Minibinder design against a Hyphomicrobiales PAS domain-containing protein

The target is a PAS domain-containing protein from Hyphomicrobiales.

Target sequence: MKHDGTAELLAYWNRIREKRPAPERAEIEPGEIRKRLPDIFILEKPENGETRFRLAGTRLCTIHGGELRNTGFLSLWKEEDRAAIDQLLQTVFESKTAAVIDHEGKSHSGRRSSFETLLLPLAGSASEARLIGSMIALDPAYWLGADRIVESSVLSISLIDPKRAELHAEEKPLAAAAVASSRAVSRPYEMPGFFSAPAPRHIRHLTVLDGGKV

Starting binder sequence: NPSPFTEWVRNIIKYILGDGDKEEISKRLKSQAARKLVEAIISFLEAKEELDDDEKEALELAKKIREMM

This is the structural model for those sequences.
Amino acid sequence: MKHDGTAELLAYWNRIREKRPAPERAEIEPGEIRKRLPDIFILEKPENGETRFRLAGTRLCTIHGGELRNTGFLSLWKEEDRAAIDQLLQTVFESKTAAVIDHEGKSHSGRRSSFETLLLPLAGSASEARLIGSMIALDPAYWLGADRIVESSVLSISLIDPKRAELHAEEKPLAAAAVASSRAVSRPYEMPGFFSAPAPRHIRHLTVLDGGKV
Amino acid sequence: NPSPFTEWVRNIIKYILGDGDKEEISKRLKSQAARKLVEAIISFLEAKEELDDDEKEALELAKKIREMM
């Protein structure tokens, strides 16, 4: 793990599952991960359909230039990577395997930024498979949010054994985590007070994550 | 009966190998995501303290694919 936000979600997920292969969706408490909600998403895979965003944090929607809810997850990825990403999603859903993707996002104007994506299985209803994940810029550039990311490409993939998820969270690179952590922390103003304030702030395109009525 | 993870690894290998045509295999392995998935499978299996017979077979097949990359 390279980003503190990724390690934080993994540690939370591992704590609430209590040695089960995965926690239930209903066990996810948004208040416990409130500062990370802008970077968090939920995917669902209908029995005979594509994996799609059920929910997506506001920073993810801003970075990609629009609402992600009900869009296909594979559509973010360049064509040649989609088959492998789809296979990775399959093991997350079916084998309850956790995964990390290091990837590059290319903007509409050709700029590039590096990201870390975490995919965590959820125990679910029989009708639809779900996962919770995060997608976080490692070197947040000033243009993220203004010059939308239009294509992602894989740089590396890691599979995480859920039985060893606690070790992976503790093994975050101390030196790299310190550098990445201060870069992430030094950019808190991208969404100042958005999730830390109890005062209501309605944003129509992201009603589920803002605490607004759905 | 193999675990769902072992079956998934076998399906990845089947996808990459297809009919066994070396040109088509080479095309599929041009995808960096495919190569990184194979590497991730190998790293995951090698990190386990013990492998059952199905997992050992899956690891050997994944290593053979890596040699083609």

All structures here are computed, and the effect of each change is judged from the predicted interface rather than measured.

The first mutant carries F44→L, which is predicted to weaken association relative to the parent (the best design so far, here the starting binder). In binder helix 3, F44 rests against target L159, I160 and D161. Leucine keeps L159 and D161 but loses I160, suggesting that a broad aromatic ring covers the end of this target strand better than a smaller, branched side chain.

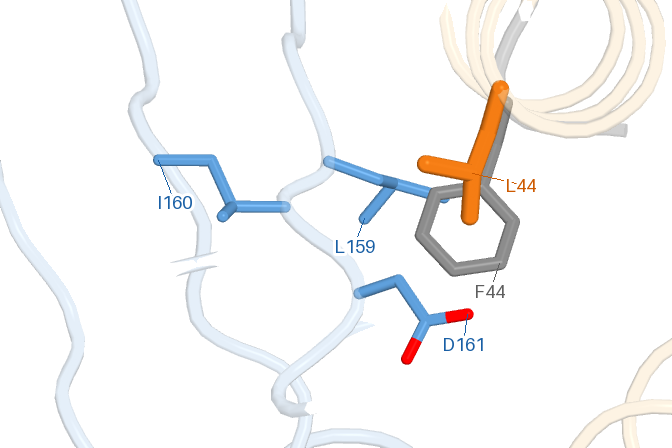
F44→L near target L159, I160 and D161, with the old side chain gray, the new one orange and target residues blue. In every panel, a dashed line is a polar contact in that particular model; a bond that most other predictions lack is treated as absent in the text.

Combining W8→A and K36→E places the mutant above the parent in predicted binding. In helix 1, W8 lies against target Q87, Q90, T91 and L159 and hydrogen-bonds to the Q87 backbone, whereas alanine keeps only T91. In helix 3, glutamate covers the same target stretch as lysine, V154 to I157, despite the reversed charge. Binder Y15 now meets target A83 and Q87, and binder Q32 bonds to the target L155 backbone, while binder F5 loses its backbone bond to target S95. Removing the bulky tryptophan may let helix 1 settle differently, but neither change can be credited alone. This mutant becomes the parent.

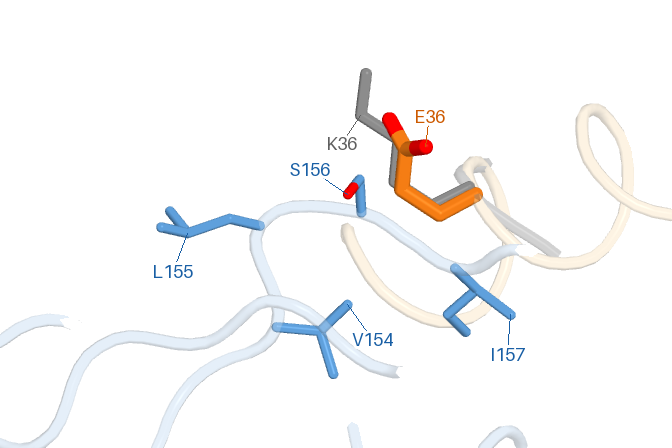
K36→E beside target V154, L155, S156 and I157.

Per the model, N11→V with Q32→H probably impairs recognition severely. Binder position 11, in helix 1, only grazes the target with either side chain. In helix 3, histidine retains the glutamine's bond to the target L155 backbone and adds packing against that residue. Binder A8 loses target T91, but these small shifts do not explain so large a drop.

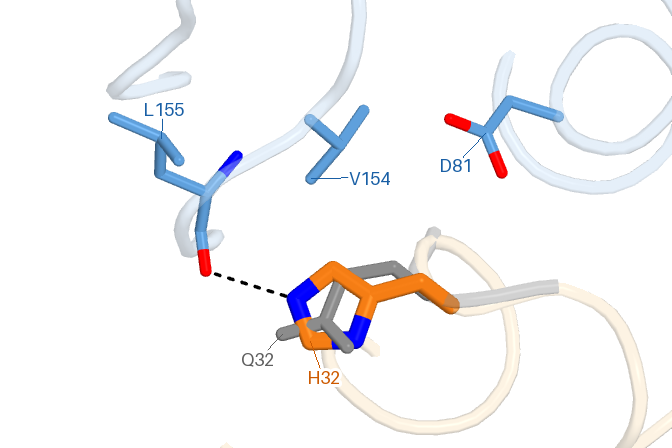
Q32→H with target D81, V154 and L155.

Relative to the parent, A62→F strengthens the predicted association. Position 62 lies in binder helix 4 and makes no lasting target contact before or after. Elsewhere, binder L37 loses target I157 and binder A40 loses target L159, so the contacts do not account for the gain. The larger hydrophobic side chain might improve packing among the binder's own helices. F62 is carried forward with A8 and E36 in the new parent.

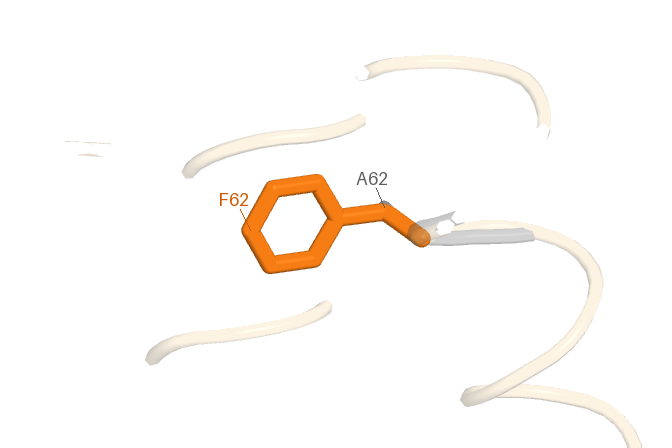
A62→F, with no target residue near enough to draw.

The prediction for K30→R is level with the parent, and the change is not kept. Both side chains at this helix 2 position merely brush target E80. Exchanging one long, positive residue for another at the rim of the interface seems to matter little.

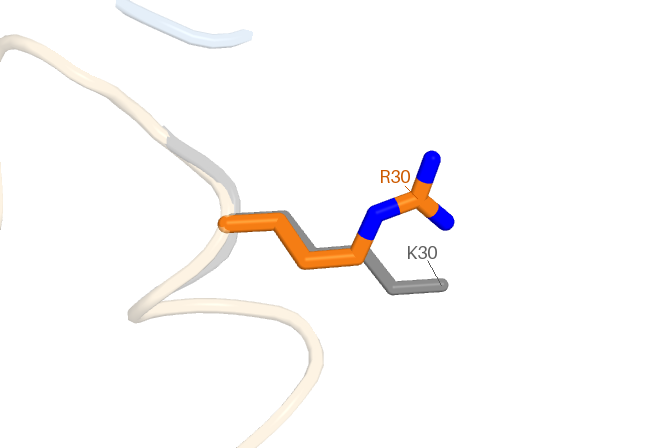
K30→R, with no target residue within drawing range.

Together, A33→G and A34→Q probably do great harm to recognition, according to the model. In the parent's helix 3, A33 nestles against target D81 and V154 and bonds to D81 through its backbone, while A34 skims target A84. The mutant cannot be placed reliably on the target, so its contacts are unknown. Glycine may loosen the helix, or glutamine may crowd a close approach, and the pair cannot distinguish these possibilities.

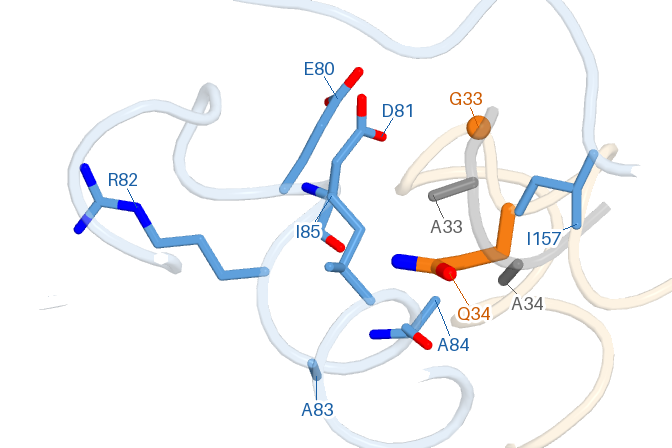
A33→G and A34→Q laid onto the parent's pose, with target E80 through I85 and I157.

L37→Y greatly weakens the modelled association compared with the parent. The helix 3 leucine makes a hydrophobic contact with target L88. Tyrosine keeps it, reaches target Q87 and hydrogen-bonds to T91. Binder P4 and I41 gain target E94 and L159, respectively, but binder A8 loses target T91 and binder Y15 loses target A84 and Q87. The longer side chain appears to displace helix 1 from the target helix, a cost that its new hydrogen bond does not repay.

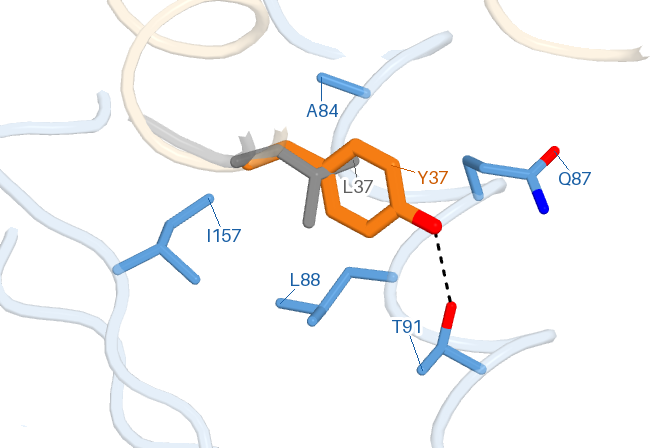
L37→Y among target A84, Q87, L88, T91 and I157.

Q32→R with A33→G ranks about level with the parent in predicted binding and is not kept. Arginine preserves glutamine's bond to the target L155 backbone and adds packing against target V154 and L155. Glycine gives up alanine's packing against target D81 and V154 while keeping its backbone bond to D81. The arginine may make up for the lost methyl group, and glycine seems tolerable in at least this setting.

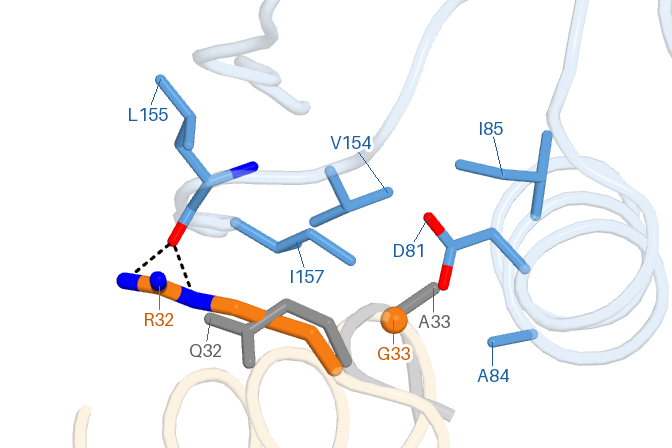
Q32→R and A33→G near target D81, V154 and L155.

According to the model, A40→M probably impairs recognition by a wide margin. The alanine in helix 3 sits against target I157 and S158, and methionine extends to L159. Helix 1 contacts shift too: binder F5 trades target S95 for I160 and D161, binder A8 trades target T91 for T97, and binder Y15 loses target A83. A small residue here probably lets helix 3 lie close to the strand without disturbing the rest of the binder's fit.

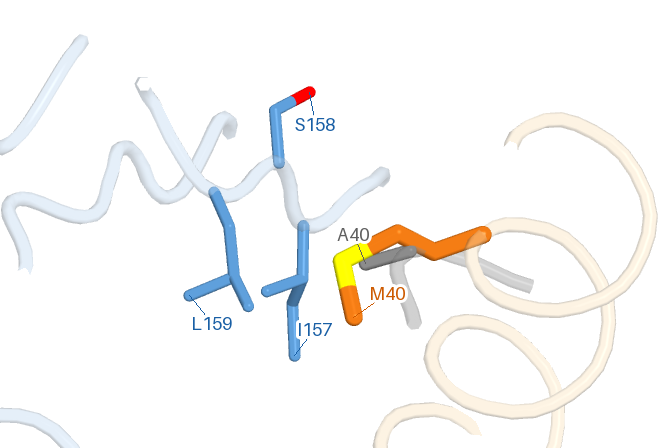
A40→M against target I157, S158 and L159.

Compared with the parent, N1→G with A33→G sharply weakens the predicted association. The binder's first residue has no stable target contact in either form. G33 again keeps the backbone bond to target D81 but lacks alanine's packing against D81 and V154, and binder S31 also loses its bond to D81. A33→G is not tested alone, so it is uncertain how much of the drop comes from the missing methyl group.

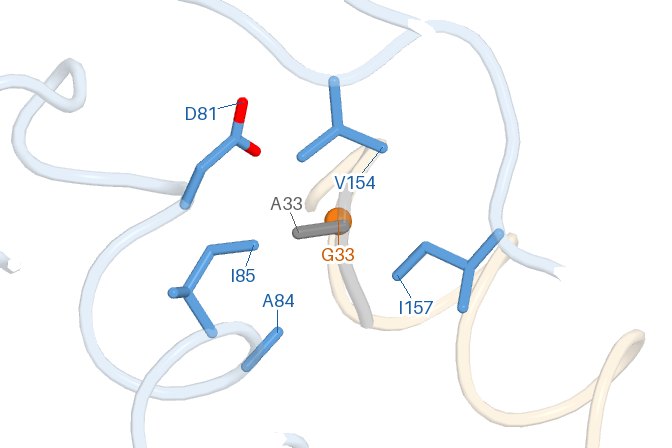
A33→G with target D81, A84, I85, V154 and I157.

The pair Y15→Q and A40→F is computed to bind far less well than the parent. In the parent, Y15 spreads across target A83, A84 and Q87, and A40 meets target I157 and S158. No dependable placement emerges for the mutant. Losing a ring against the target helix and adding bulk against the strand are both plausible causes, and the latter agrees with A40→M.

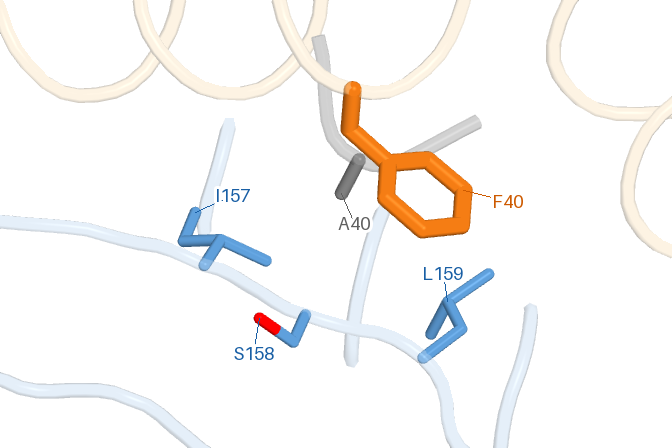
A40→F beside target I157, S158 and L159.

Per the model, I41→V with F44→Y probably leaves recognition intact, and the parent stays. Binder position 41, in helix 3, has only glancing contact with target L159 either way. Tyrosine lies against target L159 and D161 just as phenylalanine does, which fits a preference for a ring at position 44, with room for a hydroxyl.

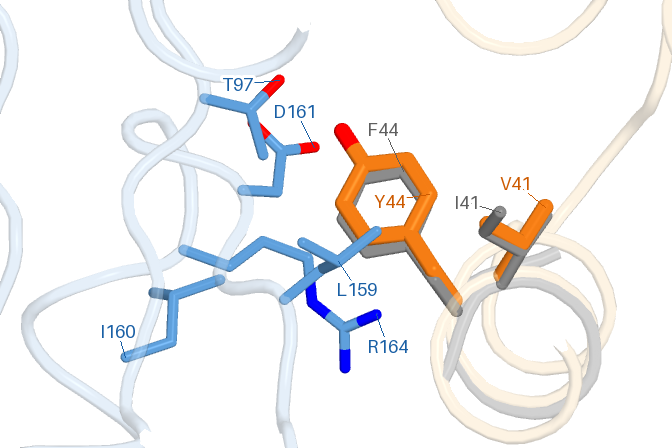
I41→V and F44→Y with target T97, L159, I160, D161 and R164.

Relative to the parent, F5→Y is expected to weaken association greatly. Both rings in helix 1 touch target S95. Binder I41 gains target L159, but binder S31 and A33 both lose their hydrogen bonds to target D81. The added hydroxyl may shift the binder enough to release those distant bonds, although the local contacts do not show how.

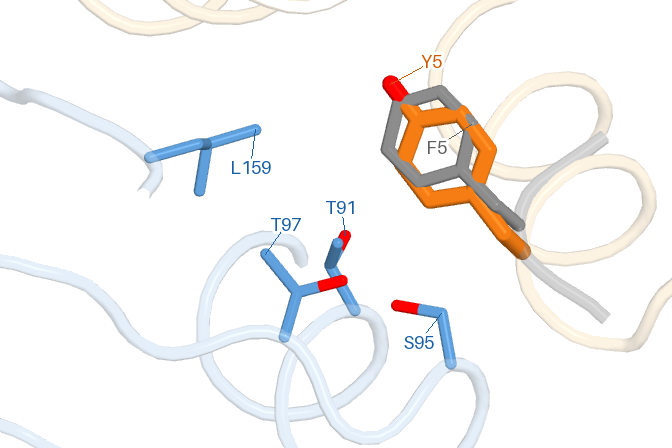
F5→Y near target T91, S95, T97 and L159.

The prediction puts I12→T with I41→A far below the parent. Before and after, binder position 12 only grazes target Q87 and T91, and position 41 only grazes target L159. Binder Y15 even gains a bond to the target A84 backbone, and binder L37 reaches target Q87. The contacts leave the drop unexplained, though replacing two isoleucines may undermine the binder's hydrophobic core.

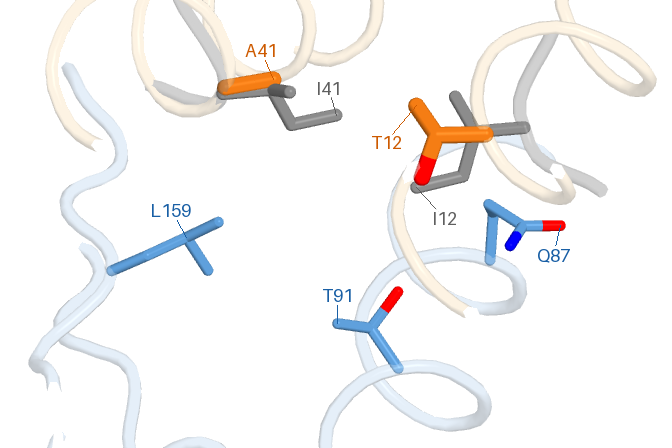
I12→T and I41→A with target Q87, T91 and L159.

In the model, L37→F with F44→Q probably impairs recognition badly. F37 keeps target L88 and adds Q87, as tyrosine does. Q44 keeps target L159, loses D161 and hydrogen-bonds to T97. Binder A40 gains target L159, while binder S31 and A33 lose their bonds to target D81. Excess bulk at 37 and the missing ring at 44 each fit earlier results, but their shares cannot be separated.

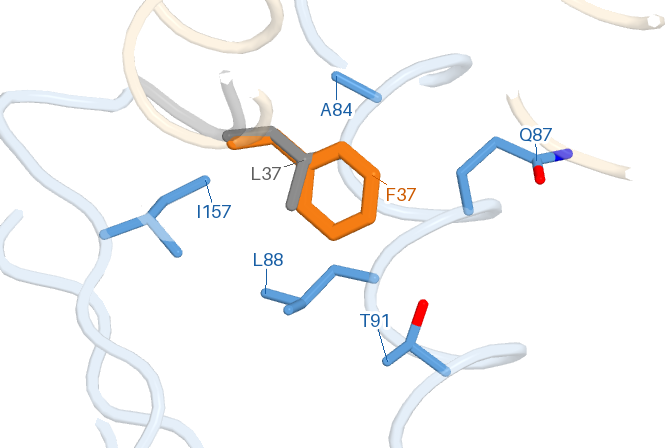
L37→F among target A84, Q87, L88, T91 and I157.

P4→A with F5→T weakens the predicted association compared with the parent. Both original helix 1 residues rest on target S95. A4 makes only faint contact, while T5 bonds to target T97 and the I160 backbone and touches L159 and D161. Binder E7 and N11 pick up target S95, and binder A8 moves from target T91 to T97. Meanwhile, binder Y15 loses target A83 and binder Q32 loses its bond to target L155. Helix 1 seems to slide into a less favorable position despite the new bonds.

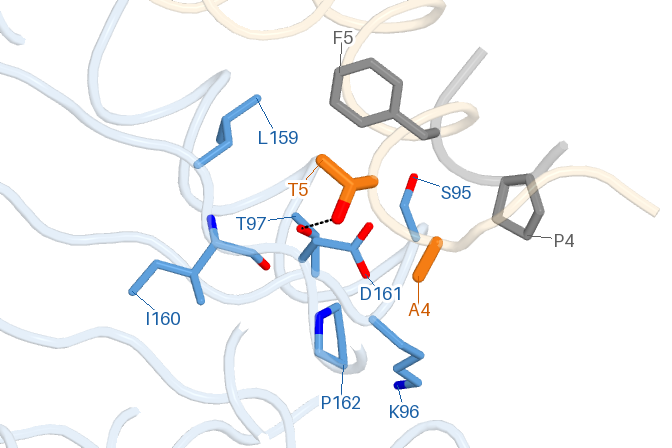
P4→A and F5→T with the parent laid onto the mutant's pose, near target S95, T97, L159, I160 and D161.

E36→M comes out level with the parent in predicted binding and is not kept. Methionine lies along target V154 to I157 just as glutamate does, suggesting that this position needs a long side chain more than a negative charge.

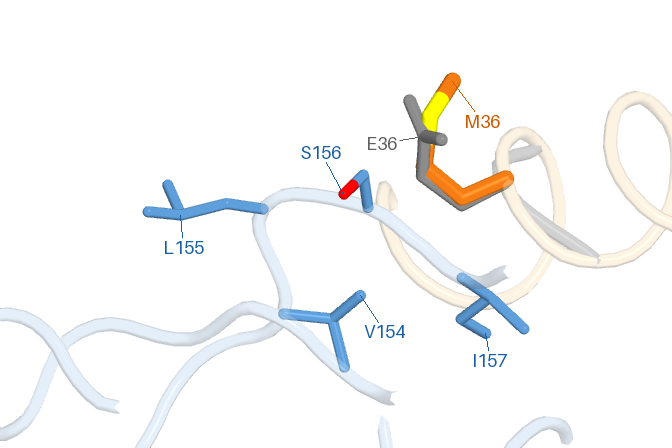
E36→M along target V154, L155, S156 and I157.

The best design carries W8→A, K36→E and A62→F. It is predicted to bind far better than the starting binder, and its interface is modelled with confidence.

Final binder sequence: NPSPFTEAVRNIIKYILGDGDKEEISKRLKSQAARELVEAIISFLEAKEELDDDEKEALELFKKIREMM

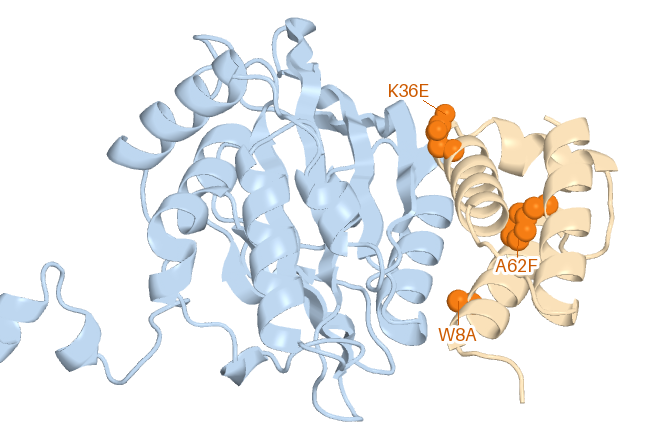
The final complex, with the target pale blue, the binder pale orange and side chains that differ from the start as orange spheres.

The predictions favor a binder that spans the target's helical surface from E80 to S95 and its strand from V154 to I160. Along the strand, they favor a side chain at binder position 32 that can bond to the target L155 backbone, a long one at 36, a small one at 40 and an aromatic ring at 44. Against the helical surface, they favor binder F5, Y15 and L37, with binder S31 and A33 holding target D81. Alanine at 8 is favored when paired with glutamate at 36. Away from the main contacts, the predictions favor binder F62 and keeping the I12 and I41 pair. They disfavor rings at 37, bulk at 40, tyrosine at 5 and, in most combinations tried, glycine at 33, as well as new contacts that come at the expense of the fit of helix 1 or the bonds to target D81.